Nanobody variants against UPF0102 protein F2851_02665

The target was UPF0102 protein F2851_02665 from Actinomycetota.

Target sequence: MSTRMKKPGPKQRTGAFGESKTAEFVTDRGDEILDRNWRIREGEIDLVSLSRDGIFHFIEVKTRSSLAFGHPFEAINADKAHRMQRLALAWLATHGCLGCEYAIDVVAVLIAAEGTHTLEYRGNIL

Starting nanobody (numbered sequentially, not by an antibody scheme): EVQLVESGGGLVQAGGSLRLSCAASGFRVSLGFMDWYRQAPGKQRVVVASINRNGQTIYSNSVKGRFTISRDNAKNTVYLQMNSLKPEDTAVYYCAAFALSFAGELGEYWGQGTQVTVSS

All structures and binding outcomes described here were predicted computationally rather than measured.

The first mutant, N52E, replaced a neutral amide in the nanobody's CDR2 with a longer, negatively charged side chain. The starting design had no reliable predicted position on the target, so no contacts could be assigned to N52. The mutant ranked worse, and the starting design remained the baseline, the best design so far and the parent of the next mutant. With E52 the placement was still uncertain, leaving no contacts to explain the result.

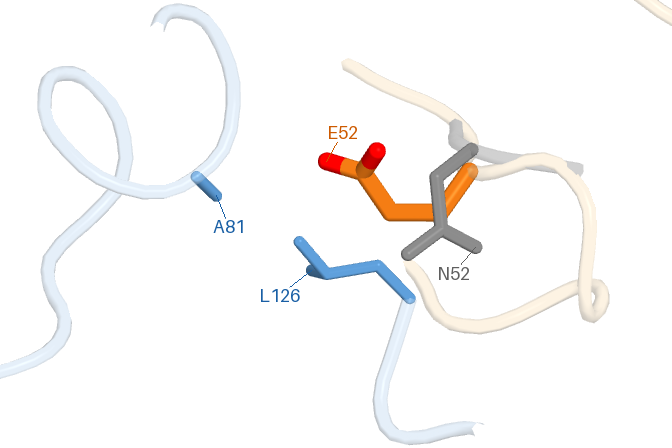
N52E near target A81 and L126, with the old binder laid onto the new pose, the old side chain in gray, the new one in orange and target residues in blue. Dashes in these pictures mark polar contacts in a single prediction; the text counts only contacts that most of the models share.

N54W put a large aromatic ring in place of another CDR2 asparagine, whose partners were likewise unknown. The calculation disfavored it, and N54 was kept. This mutant could not be placed with confidence either, so it was unclear whether the added bulk or the loss of the amide mattered.

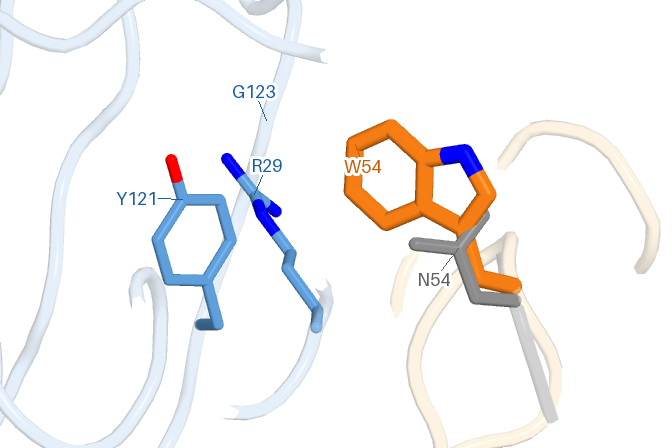
N54W with target R29, Y121 and G123, the old binder overlaid on the new pose.

In CDR1, L31I kept the size and hydrophobicity of a leucine with no assignable contacts, but moved its branch point next to the backbone. The modelled interaction got weaker and the mutation was dropped. The complex remained poorly defined and offered no structural explanation.

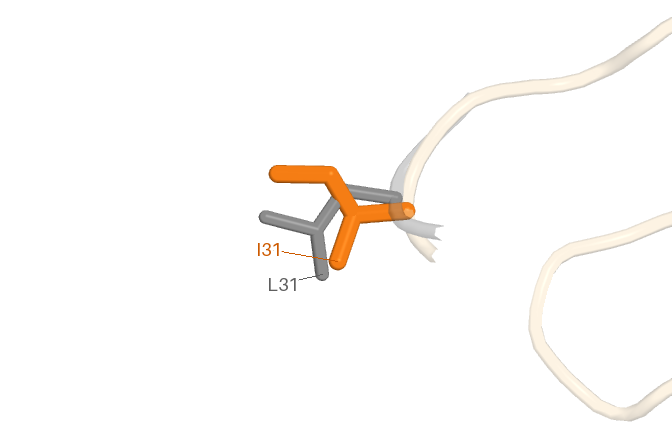
L31I, with no target residue close enough to be drawn.

G32A added a methyl group at the next CDR1 position, where the glycine's relation to the target was also unresolved. This mutation was expected to enhance affinity, and it became part of the baseline. The nanobody now had a credible pose, in which A32 just grazed target L89. So slight a contact seemed unlikely to account for the gain alone. Alanine allows fewer backbone conformations than glycine, and it may have steadied CDR1 in a shape suited to the target.

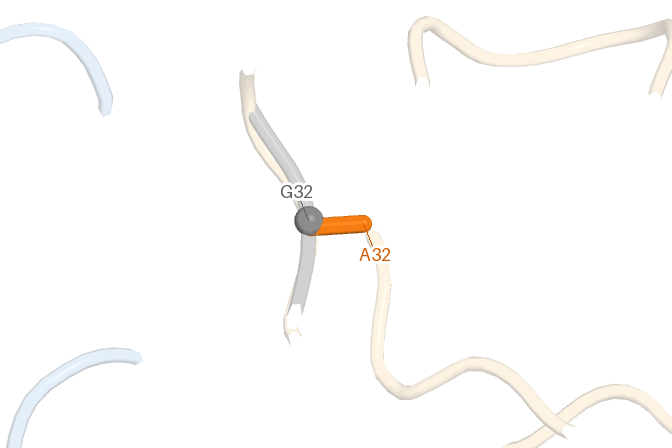
G32A, with no target residue near enough to appear.

S50E, made on the G32A baseline, introduced a carboxylate at a CDR2 serine that lightly touched target H82. It ranked far worse, and S50 stayed. The mutant no longer had a dependable pose. A plausible reading was that a site suited to a small hydroxyl had too little room for glutamate, or buried its charge without a suitable partner.

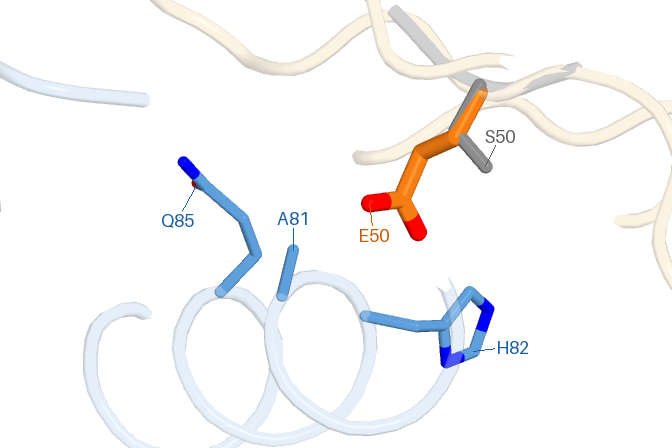
S50E laid onto the baseline pose, beside target A81, H82 and Q85.

F33R exchanged an aromatic ring in CDR1 for a long, positively charged side chain. F33 had rested against H82 and Q85 on a helical stretch of the target. The calculation strongly disfavored the mutation, which was not kept. No trustworthy contacts could be read for R33. Arginine probably gave up nonpolar packing while bringing a positive charge close to target R86, where the two would repel.

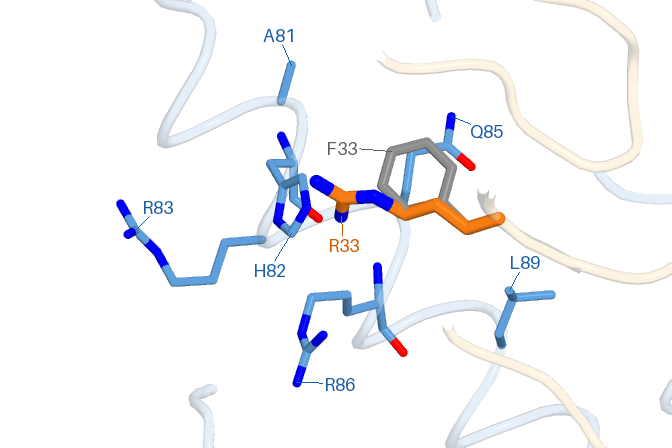
F33R on the baseline pose, with target residues including H82, Q85, R86 and L89.

Y59F removed the hydroxyl from a CDR2 tyrosine that made only glancing contact with target A78. The ranking was essentially unchanged, and the baseline retained Y59. F59 brushed A78 in the same way, suggesting that the hydroxyl contributed little at this edge of the interface.

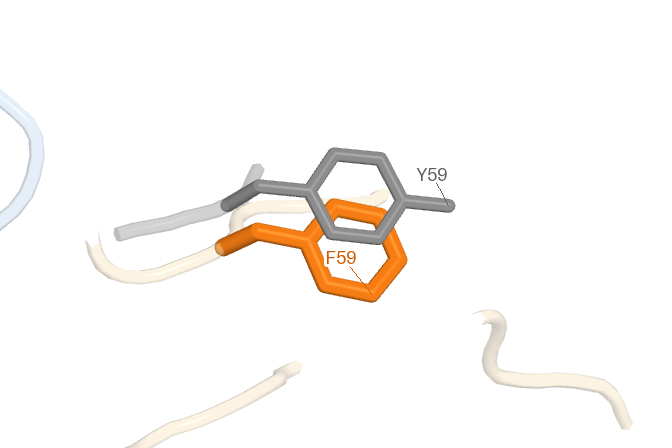
Y59F, with no target residue within drawing range.

F33T placed a small, polar, beta-branched residue where the nanobody's phenylalanine lay against target H82 and Q85. The modelled interaction became much weaker, so F33 was retained. The prediction no longer settled on a clear binding arrangement. Threonine may have been too short to fill the space left by the ring, and its hydroxyl would be costly to bury without a hydrogen bond.

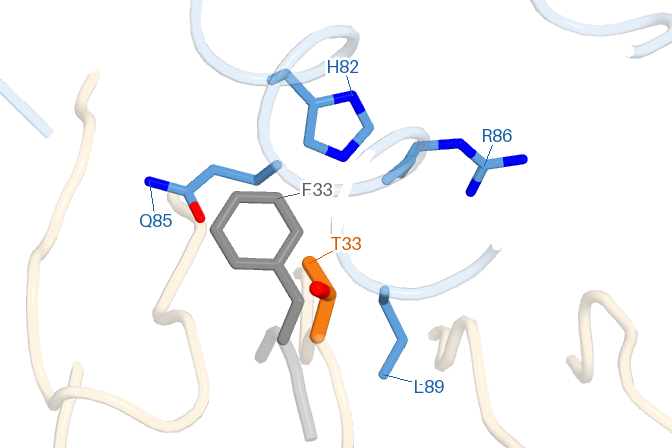
F33T with target H82, Q85, R86 and L89.

N52I returned to the CDR2 asparagine that, in the current baseline, sat against target Q85. The mutation was expected to reduce affinity sharply and was set aside. The I52 mutant could not be positioned reliably. Since glutamate had also ranked worse here, albeit before there was a defined pose, the site seemed to prefer a compact, neutral, polar group beside the target's glutamine.

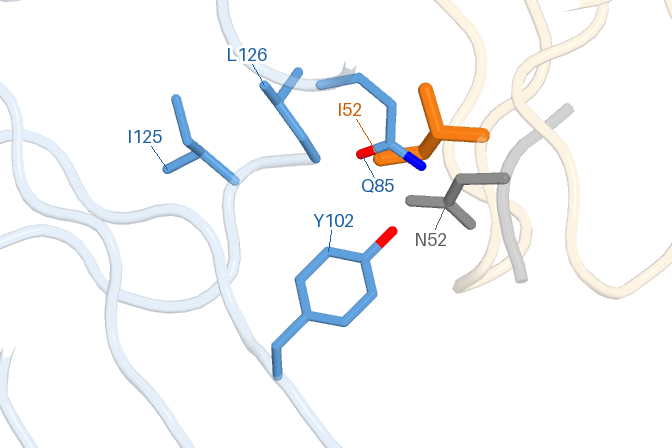
N52I with target Q85, Y102, I125 and L126.

I58L shifted the branch point of a CDR2 side chain that was packed against target A78 and A81. This mutant ranked worse, leaving the baseline as it was. Its pose was uncertain, so the contacts of L58 were unknown. Leucine and isoleucine are equal in size and similarly hydrophobic, which pointed to shape as the likely cause, either in the fit against the alanines or in the effect on the nanobody's own backbone.

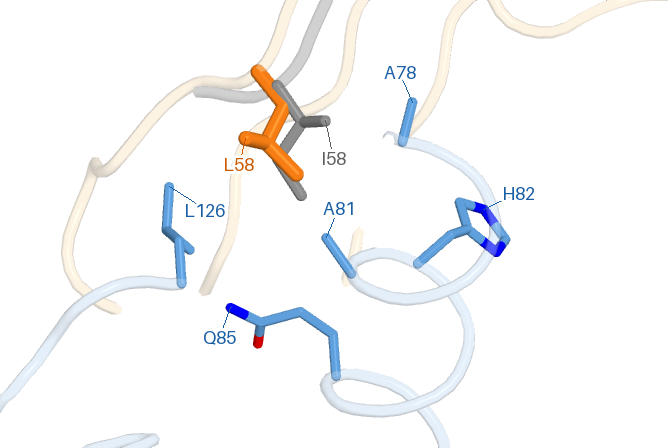
I58L with target A78, A81, H82, Q85 and L126.

In CDR3, E108Y substituted a neutral aromatic residue for a glutamate that formed a salt bridge with target R86. The mutation was heavily disfavored by the calculation, and E108 was kept. Confidence in the pose was lost as well. Tyrosine cannot supply a negative charge to pair with arginine, so the salt bridge was probably an important anchor, although the ring's bulk may also have interfered.

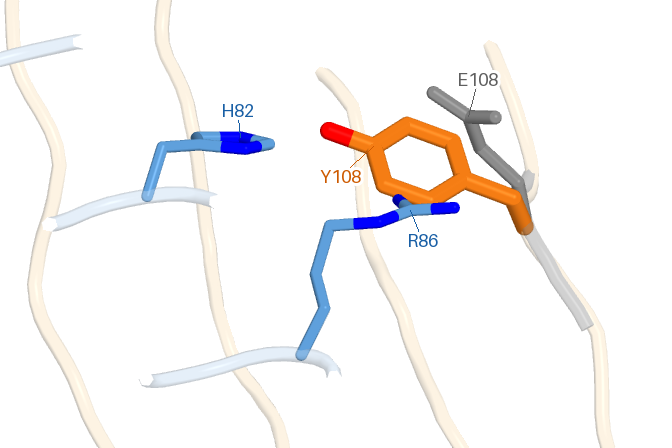
E108Y laid onto the baseline pose, near target H82 and R86.

F98A trimmed a CDR3 phenylalanine, which lay across target R86 and L89, down to a methyl group. A large drop in affinity was predicted, and the mutation was not carried forward. The mutant had no well-defined placement. Alanine presumably could not reach the nonpolar surface offered by the leucine and the aliphatic part of the arginine, leaving a gap in the interface.

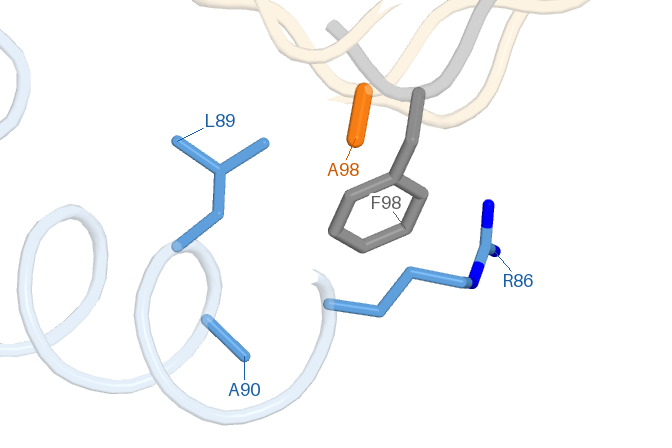
F98A with target R86, L89 and A90.

F33I tried a branched aliphatic side chain in place of the CDR1 ring that contacted target H82 and Q85. The mutant ranked far better, and F33I joined G32A in the baseline. I33 kept the contact with Q85, gave up H82 and now packed against R86 and L89, the same patch covered by the nanobody's F98. Isoleucine probably fitted this helical surface more closely than a flat ring did. Threonine is also beta-branched but smaller and polar, while arginine is long and charged, so the series suggested a need for both compact shape and enough nonpolar bulk. It also showed that two damaging mutations at a position need not mean that the original residue is the best one.

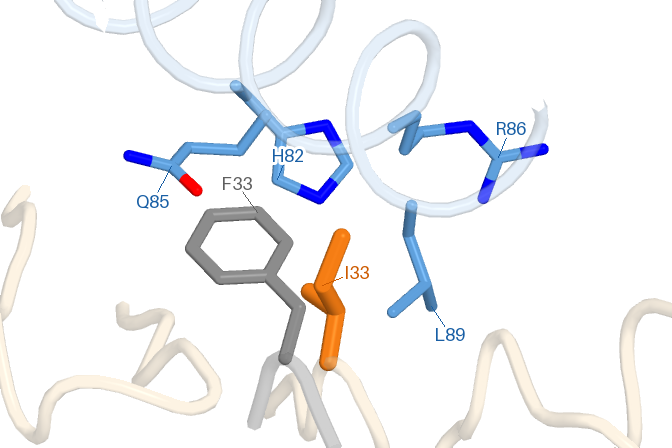
F33I with target H82, Q85, R86 and L89.

I58Y, made on this new baseline, brought an aromatic ring to the CDR2 position where isoleucine met target A78 and A81. The modelled interaction weakened, and I58 stayed. Y58 still lay against A78 but no longer engaged A81. Together with the leucine result, this suggested that isoleucine's particular shape matched the small alanine patch, and that a larger side chain did not cover it any better.

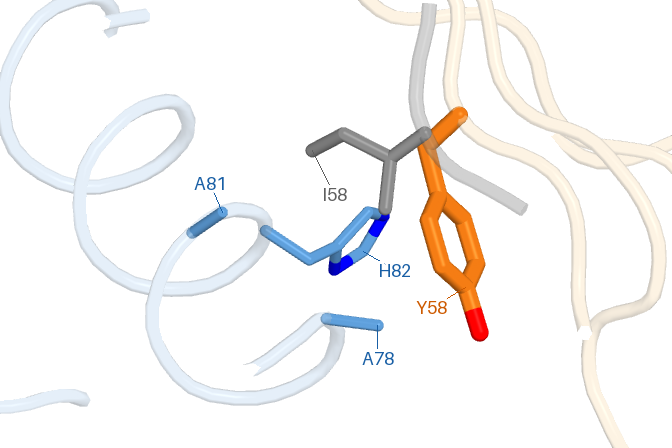
I58Y with target A78, A81 and H82.

R53M replaced a charged CDR2 residue with a flexible, nonpolar one. R53 had packed against target L89, G99 and Y102 and had hydrogen-bonded to the backbone of target L98, G99 and C100. The calculation favored the mutation, and it was added to the baseline. M53 retained the packing with L89 and Y102 but lost the G99 contact and the hydrogen bonds, so the contacts alone did not explain the gain. One possibility was that those bonds did not repay the cost of stripping water from arginine's charged group, whereas methionine covered the leucine and tyrosine without that penalty.

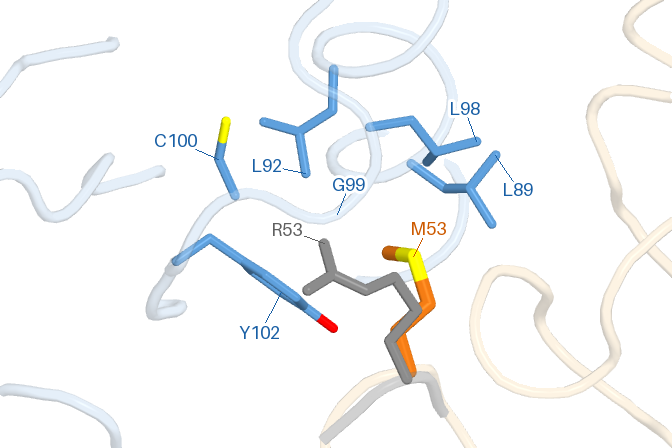
R53M with target L89, L92, L98, G99, C100 and Y102.

The best design overall carried G32A, F33I and R53M. It ranked far better than the starting nanobody and had a confidently predicted interface.

Final sequence: EVQLVESGGGLVQAGGSLRLSCAASGFRVSLAIMDWYRQAPGKQRVVVASINMNGQTIYSNSVKGRFTISRDNAKNTVYLQMNSLKPEDTAVYYCAAFALSFAGELGEYWGQGTQVTVSS

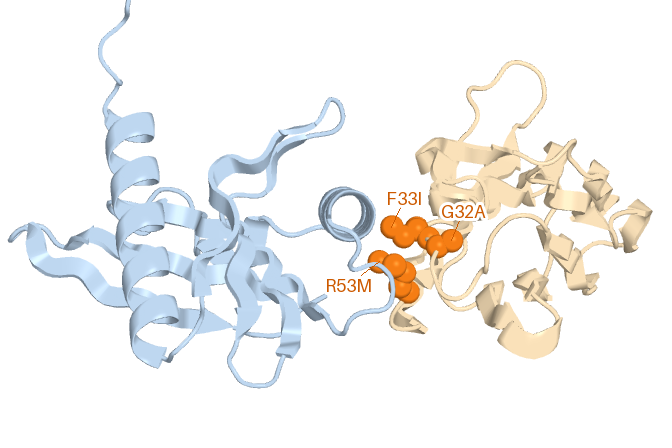
The whole final complex, with the target in pale blue, the nanobody in pale orange and the side chains that differ from the start as orange spheres.

The predictions favored a binder that covered the target's helical surface from A78 to A93 with well-fitted nonpolar side chains. At the center, the nanobody's compact I33 met target Q85, R86 and L89, and its aromatic F98 met R86, L89 and A90. On either side, nanobody I58 fitted target A78 and A81, while the uncharged M53 spanned target L89 and the strand residue Y102. Leucines extended the patch, with nanobody L31 on target L98, nanobody L100 on target A93 and L98, and nanobody L106 on target A90, although only L31 was varied.

Among the binder's polar positions, the predictions favored an acidic residue at 108 to pair with target R86, asparagine at 52 beside target Q85, and a small residue at 50. In the final model, nanobody N54 and Q56 hydrogen-bonded to the backbone of target Y102 and L126, respectively, and nanobody D35 to target H82; D35 and Q56 went untested. Alanine was preferred to glycine at binder position 32, perhaps for loop stability. The binder changes to avoid, as calculated, were glutamate at 50 or 52, isoleucine at 31 or 52, a charged or small polar residue at 33, tryptophan at 54, leucine or tyrosine at 58, and loss of the ring at 98 or the negative charge at 108.